# Reading a minibinder's interface with a shikimate dehydrogenase domain protein

The surface this binder covers has two parts: a patch of proline and aromatic side chains, and a neighbouring stretch of loops rich in polar and basic residues. The target is a shikimate dehydrogenase substrate binding N-terminal domain-containing protein from Bacteriovoracales.

Target sequence: MLKLGLLGKDIQHSKSPQIYDELYSGQVEYSLLDVSSEDKIPCLKDIFKTLQGLSITAPYKKHFLNDVILEESVRKIGAINCIKFDGTQFYGTNTDFLAAKEIILNNSYHKKDIVMLGDGAMTDMFKVLFEELNISYHQFSRRKDGDLNAVKYEQYVELDNLLIINCCARQFQFNLSLSTKSIFWDMNYSHPFHHSFLSNKLTYIDGSELLYLQAVAAKKFWNFTL

Starting binder, 83 residues: MSIEEVMEALLDIYQKLVEQYPSLKAELEAIYEKFKARIKERGGDYTEAELADLLSEFYNALMAVVDASGGGDDDDDDSDGRR

Computed backbone of the complex, before any changes:
Amino acid sequence: MLKLGLLGKDIQHSKSPQIYDELYSGQVEYSLLDVSSEDKIPCLKDIFKTLQGLSITAPYKKHFLNDVILEESVRKIGAINCIKFDGTQFYGTNTDFLAAKEIILNNSYHKKDIVMLGDGAMTDMFKVLFEELNISYHQFSRRKDGDLNAVKYEQYVELDNLLIINCCARQFQFNLSLSTKSIFWDMNYSHPFHHSFLSNKLTYIDGSELLYLQAVAAKKFWNFTL
Amino acid sequence: MSIEEVMEALLDIYQKLVEQYPSLKAELEAIYEKFKARIKERGGDYTEAELADLLSEFYNALMAVVDASGGGDDDDDDSDGRR
């Protein structure tokens, strides 16, 4: 029985337990480390007394950056979502980076006119990825640009070739009608407003594929023998 | 948009949020019934702008319940969609 867990804040509704249950054919005991503040996060040695693999979600993806061995690309991102322990050292990675790269290349999204919405950890990950792949993009955020529904996207991009990557939190509501060929790739996997409102105004893609593929990448990273 | 189409949009948002937060069903349902009654009392078709405003107000009301229960974090340091 593998002992895996997710560290985050307000994570009781996470779909990770179900995803890893499927990936490991029910041979996993999945724990939610729902921690209300950063100062209450246990150290890695204590966490790994009971867990064999750790996933990390918002807002704690930066907490352990200096406690793990990282590859250079992951260090550039400045956020980790996955930690393993080999008996001697802790290693960290970003499985969203790995999964996002796969999705972009498999769907030829690198050939699109890309707009990122947001200014957080997911956008930091995409910036490193786009630099690595030599992909140009526009970025807008609520902090910098105010109402993102007031932006005139057609002044920046061709709407029939547009890919919007929405990294904004669930409270943000994108409500524009664009081209039906415009792709809105939501990092939120179950955004009720976007799914209902946007499905006939553009091509809407939720974050479910990314969520699943990052878990597949985590399984490869942990590399458990069952 | 017809009243029937507006009602379908409300229902879809409500059902998806109840699926994600089943322990909040009673509170979310109260908000859903309030908005249904409001739409029926108004009558008539909605413009696209009126629908956007209505659905935004509705979603914000539902999310206020979720946030009060300790649900999702909302700043521009965005969630990674793992919830």

Binder helices 1 and 3 rest on target Pro192, Phe193 and Phe197, while an aspartate-rich tail reaches toward target Lys61, Arg142 and Arg143. Every structure and binding outcome here is predicted by computer, and none is measured. Each variant is built on the running best and compared with it.

## Asp67His/Arg83Leu

The modelled interaction stays about the same, so the starting design remains the running best. Binder His67 keeps the hydrogen bond to target Gln171, but Leu83 lacks the arginine's contact with target Tyr189. The pose shifts, and binder Asp76 loses its salt bridge to target Arg142 at no apparent net cost.

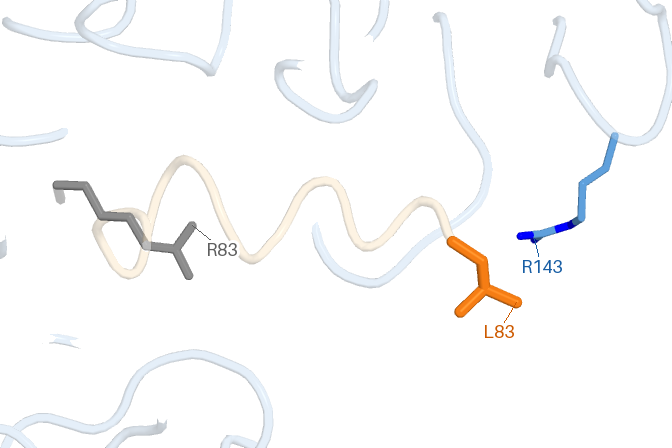
Arg83Leu near target Arg143, with the old binder overlaid on the new pose, the old side chain gray, the new one orange and target residues blue. Only one of the repeated predictions is pictured each time, with dashes for its possible hydrogen bonds; only those that persist from model to model count as bonds in the text.

## Leu51Trp/Asp78Ala

This pair makes the modelled interaction much weaker, with no reliable pose. Binder Leu51 normally lies against target Phe197, and Asp78 against target Ala169. Tryptophan may be too bulky for that spot, though neither change is tested alone.

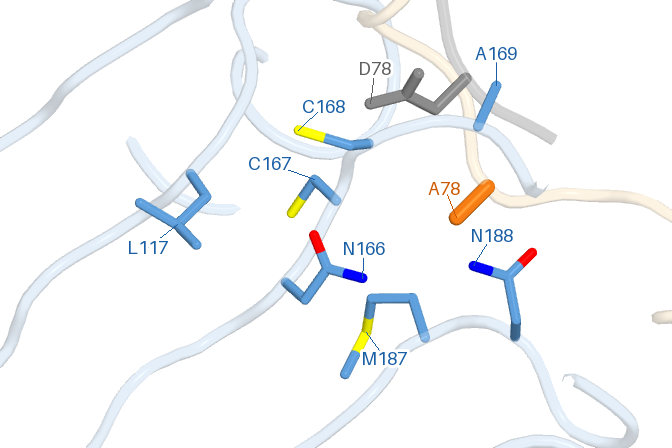
Asp78Ala beside target Cys167, Cys168 and Ala169.

## Asp76Glu/Asp78Glu

Lengthening both acids leaves the modelled interaction essentially unchanged. Binder Glu76 still touches target Arg142, without the salt bridge, and Glu78 only grazes target Ala169 and its surroundings. Binder Asp80 trades its partner, target Lys61, for Arg170, suggesting that the tail has interchangeable ways to pair its charges.

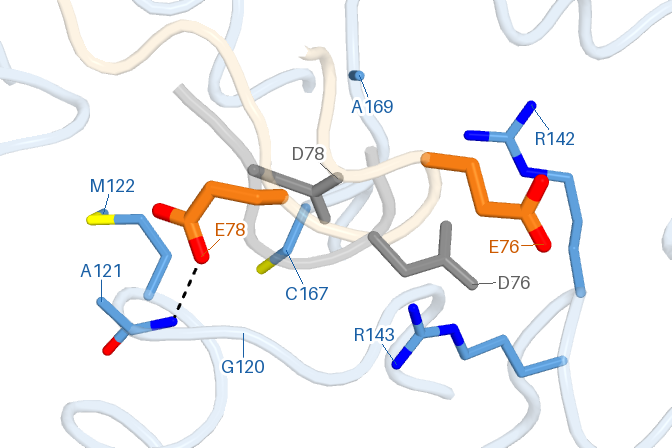
Asp76Glu/Asp78Glu among target Arg142, Arg143 and Ala169.

## Ala9Glu/Asp78Glu

Here the modelled interaction gets weaker, and the binder's placement is uncertain. Asp78Glu was tolerated in the previous pair, so suspicion falls on binder position 9. Its alanine just brushes target Ser196, and a charge may be unwelcome so near the aromatic patch.

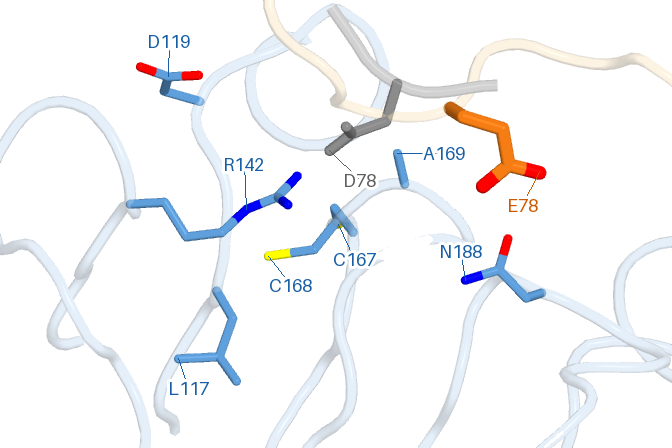
Asp78Glu near target Arg142, Cys168 and Ala169.

## Lys16Met

With this single change the modelled interaction gets stronger, giving a new running best. Binder Met16 keeps the lysine's packing on target Pro192 and His195 and adds Ser190. A long, uncharged side chain plausibly covers these rings without the cost of partly burying a charge. Binder Gln20 also gains a hydrogen bond to target Ser190, and binder Met63 meets target Arg170, although the tail lets go of target Lys61.

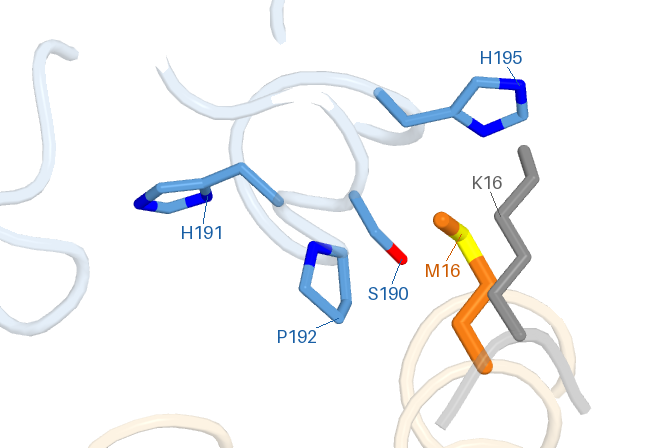
Lys16Met against target Ser190, Pro192 and His195.

## Met16Ser/Ser56Lys/Ser79Met

The modelled interaction becomes far weaker, and no dependable pose emerges. The trio removes the binder's new methionine, the serine that hydrogen-bonds to target Gln173, and a tail serine lying against target Cys167 and Asn188. Any of them could matter.

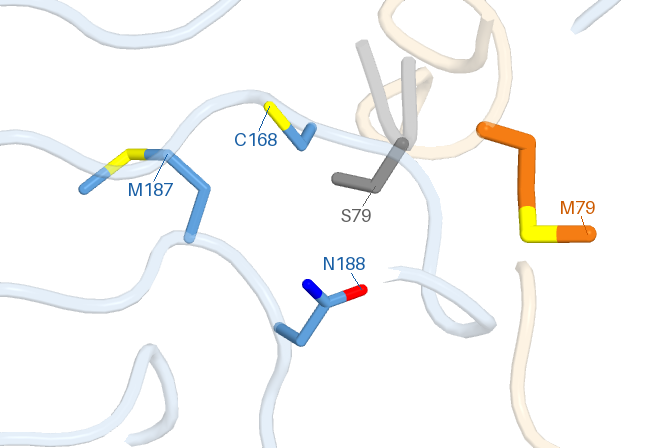
Ser79Met near target Cys168, Met187 and Asn188.

## Asp74Val/Asp77Val

A weaker modelled interaction follows. Both binder aspartates touch the target only lightly. In a shifted pose, Val77 finds target Met187, Leu210 and Leu211, while Val74 skims target Asp10 and Ile11. The new hydrophobic contact perhaps fails to repay the loss of negative charge near a basic surface.

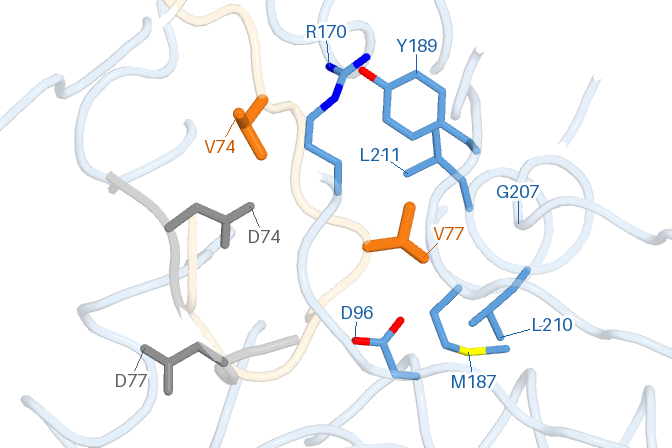
Asp74Val/Asp77Val with target Met187, Leu210 and Leu211, the old binder overlaid on the new pose.

## Gln20Asp/Leu55Met

The modelled interaction holds roughly level, so neither change is kept. Binder Asp20 turns a hydrogen bond with target Arg170 into a salt bridge. Met55 packs on target Phe197 instead of Phe193, while binder Ile13 and Leu51 lose aromatic contacts. Gains and losses may cancel.

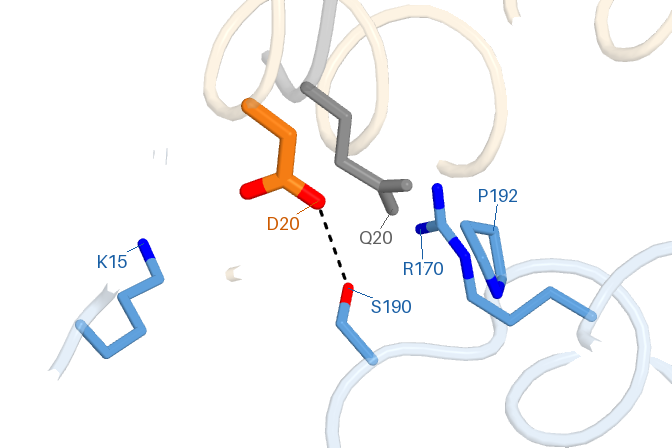
Gln20Asp beside target Arg170 and Ser190.

## Met16Val

Valine makes the modelled interaction weaker. Binder Val16 retains target Pro192 but reaches neither Ser190 nor His195. The pose shifts, and binder Met63 leaves target Arg170. Taken with the lysine result, this suggests that position 16 needs reach as well as nonpolar character.

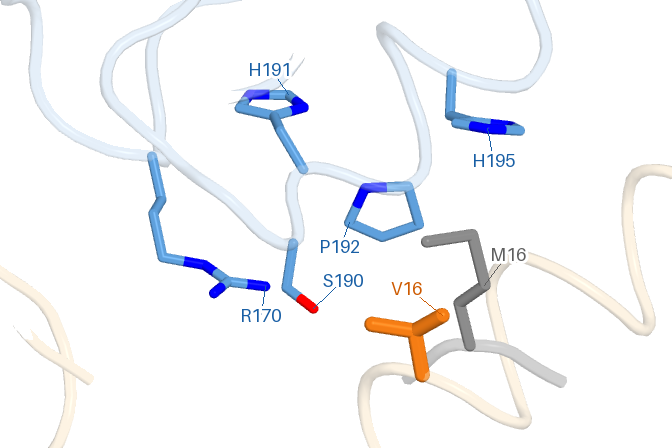
Met16Val near target Ser190, Pro192 and His195.

## Leu17Ser/Leu55Tyr/Asp75Tyr

Together these weaken the modelled interaction. Binder Ser17 has little of the leucine's contact with target Pro192, and Tyr75 drifts from target Arg142 and Arg143 toward Ala169. Tyr55 spans target Phe193 and Phe197, but binder Ile13 and Leu51 lose their hold on those rings as the pose shifts. The tyrosine may be displacing its own neighbours.

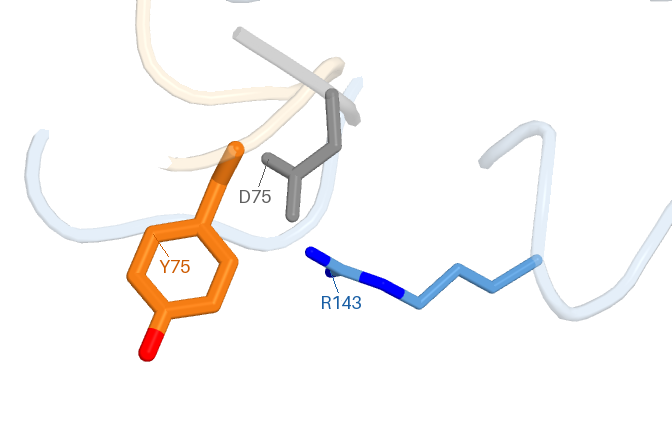
Asp75Tyr near target Arg143, with the old binder overlaid on the new pose.

## Tyr21Arg/Asp77Pro/Arg83Gly

The modelled interaction comes out weaker. In a shifted pose, binder Arg21 packs on target His13, and Pro77 makes only glancing contacts. In the running best, Arg83 forms a salt bridge to target Asp96 and backbone hydrogen bonds around target Ser14, all missing with glycine. That loss may contribute, although replacing a less engaged Arg83 was tolerated earlier.

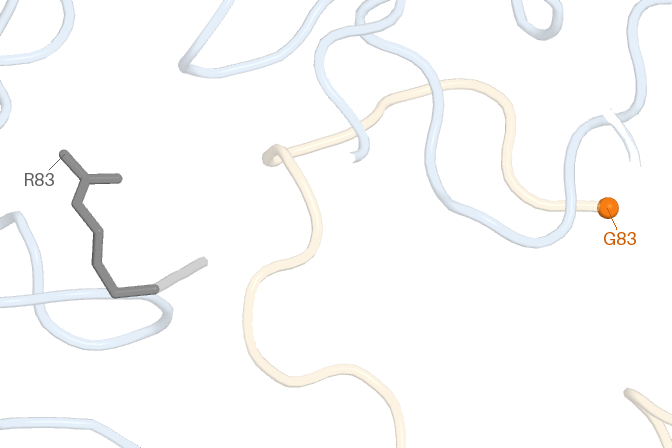
Arg83Gly, with the old binder overlaid on the new pose and no target residue close enough to draw.

## Asp78Val

There is no real change in the modelled interaction, and the running best stands. The pose shifts, taking binder position 78 from target Met122 to Leu210 and Leu211, while binder Asp67 loses its hydrogen bond to target Gln171. This particular tail charge appears dispensable.

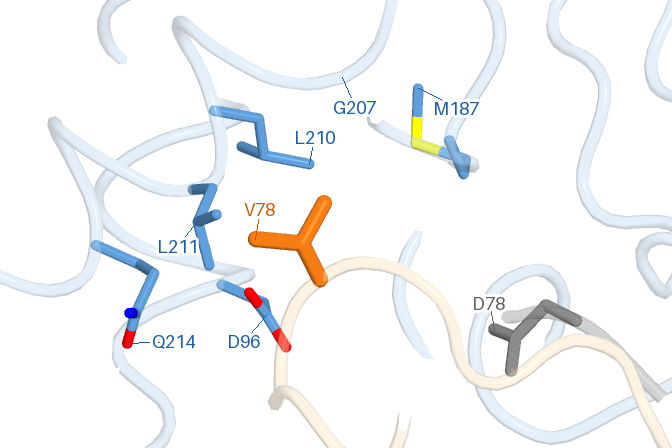
Asp78Val by target Leu210 and Leu211, with the old binder overlaid on the new pose.

## Ser56Trp/Asp78Tyr

The modelled interaction weakens sharply, leaving no trustworthy pose. Aromatic rings replace the binder's small hydrogen-bonding partner for target Gln173 and the aspartate on target Met122. Since position 78 tolerates valine, crowding at position 56 is the likelier cause, though unproven.

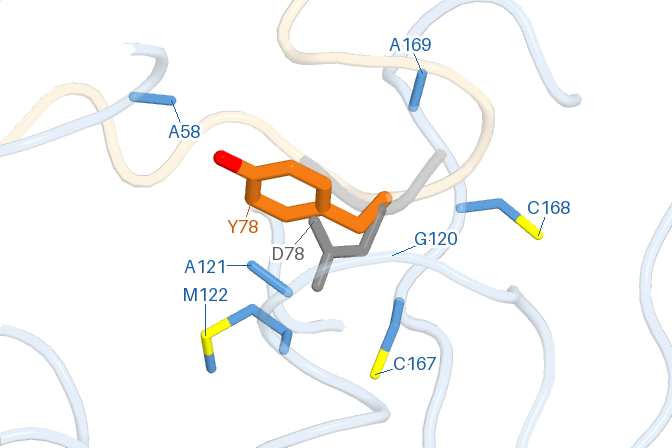
Asp78Tyr near target Ala121, Met122 and Cys167.

## Leu55Ile/Asp76Tyr

These changes leave the modelled interaction far weaker and the pose unresolved. Binder Leu55 normally packs on target Phe193, and Asp76 hydrogen-bonds to the backbone of target Arg142. Isoleucine's branching or tyrosine's bulk could interfere, but there are no reliable contacts to decide between them.

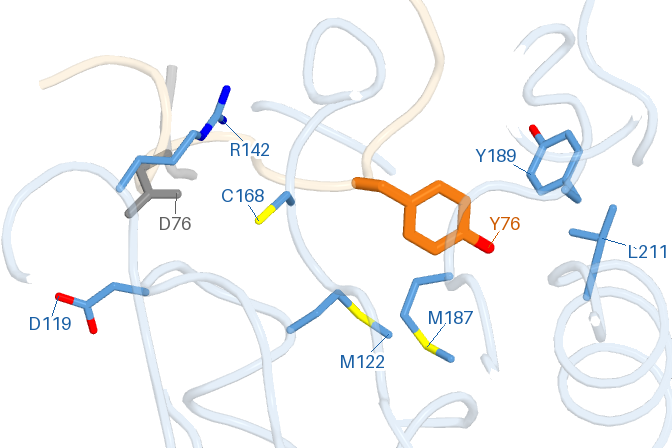
Asp76Tyr near target Asp119, Met122 and Arg142, with the variant overlaid on the earlier design's pose.

## Ala52Tyr/Ser56Thr/Arg83Ser

The result is a much weaker modelled interaction with no convincing pose. The changes put a large ring where binder Ala52 meets target Phe197, add a methyl group at the contact with target Gln173, and remove the arginine paired with target Asp96. Their effects cannot be separated.

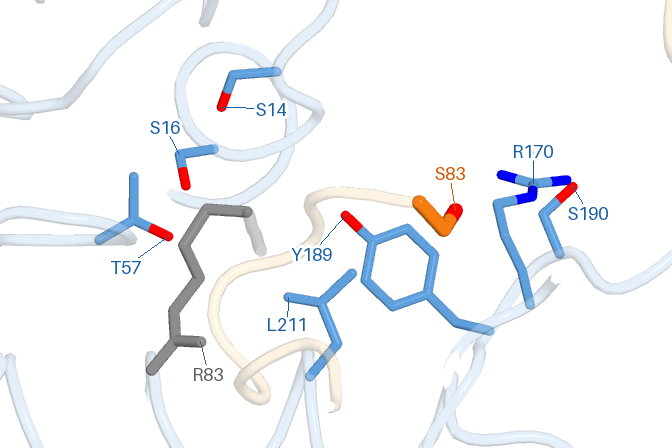
Arg83Ser near target Ser14, Ser16 and Tyr189, with the variant overlaid on the earlier design's pose.

## Ala9Met/Asp12Glu

The modelled interaction grows stronger, and both changes join the running best. The old binder residues scarcely reach target Ser196. Now Met9 packs on target Phe197, and Glu12 hydrogen-bonds to target His195 and Ser196. Added length seems to close a gap, with a nonpolar group on the ring and a carboxylate at the polar rim, though neither change can claim the gain alone.

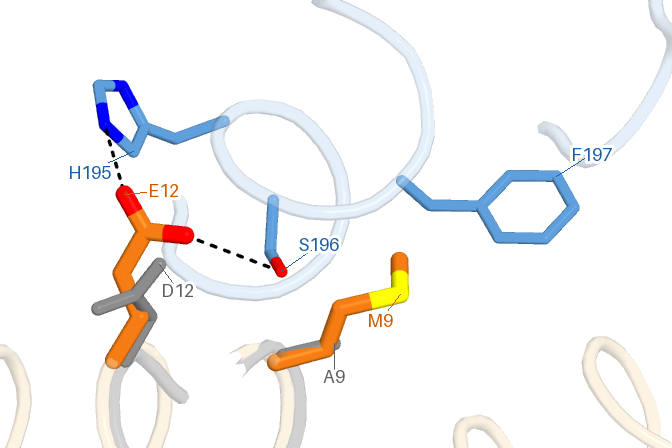
Ala9Met/Asp12Glu facing target His195, Ser196 and Phe197.

## Asp76Pro/Ser79Val/Gly81Asp

This trio strengthens the modelled interaction and is carried forward. In the preceding design, these binder positions have little or no steady target contact. Pro76 now packs on target Arg142 and makes a backbone hydrogen bond with target Ala169. Val79 nestles among target Met122, Cys167, Met187 and Asn188, bonding backbone to backbone with Cys167, while Asp81 just touches target Thr57. All three restrict the backbone more than the residues they replace, which may help the tail settle.

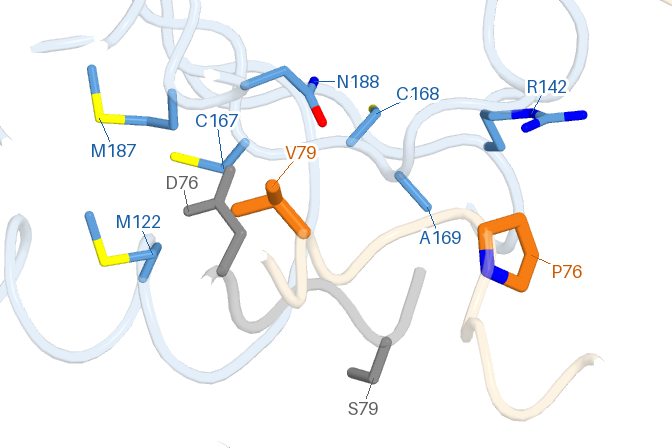
Asp76Pro and Ser79Val among target Met122, Arg142, Cys167 and Met187, with the old binder overlaid on the new pose.

## Leu17Thr/Ala52Ile

The pair gives a stronger modelled interaction and becomes the running best. Binder Ile52 keeps target Phe197 and extends to Asn175, plausibly filling space that alanine leaves empty. Thr17 has less contact with target Pro192 than leucine did, so the contacts suggest no benefit from it. Binder Asp80 gains a salt bridge to target Arg170, while binder Gln20 and Tyr21 lose hydrogen bonds.

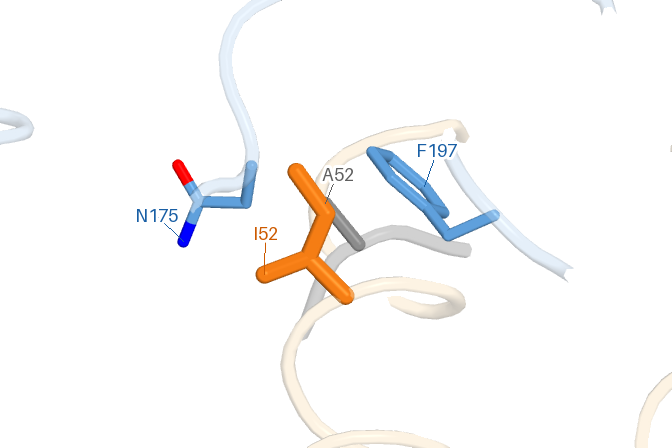
Ala52Ile beside target Asn175 and Phe197.

## The resulting design

The overall best is Ala9Met/Asp12Glu/Lys16Met/Leu17Thr/Ala52Ile/Asp76Pro/Ser79Val/Gly81Asp. Its modelled interaction is far stronger than the starting design's, and its interface is confidently predicted.

Final sequence: MSIEEVMEMLLEIYQMTVEQYPSLKAELEAIYEKFKARIKERGGDYTEAELIDLLSEFYNALMAVVDASGGGDDDPDDVDDRR

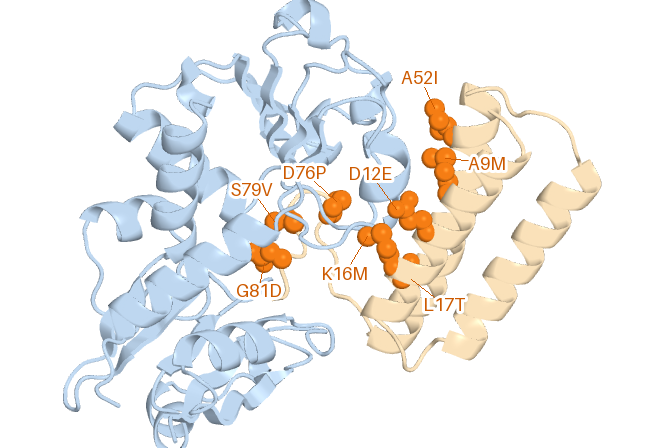
The whole final complex, with the target pale blue, the binder pale orange and side chains that differ from the start as orange spheres.

## What this target wants from a binder

The predictions favor aliphatic side chains over target Pro192, Phe193 and Phe197, supplied by binder Met9, Ile13, Met16, Leu51, Ile52 and Leu55. The cleanest evidence is at position 16, where methionine beats both lysine and valine. Binder Tyr59, never varied, packs on the same patch and hydrogen-bonds to the backbone of target Arg170.

At the rim, the favored design uses polar partners: binder Glu12 for target His195 and Ser196, and binder Ser56 and Asn60 for target Gln173. Its tail stays acidic near target Lys61, Arg143 and Arg170, with Pro76 and Val79 packed against the target and Arg83 paired with target Asp96. Binder position 78 is comparatively forgiving.

The predictions argue against aromatics at binder positions 51, 52 and 55, a charge at 9, replacing Ser56, and removing several tail acids at once. These cautions are tentative, because each rests on variants with more than one change.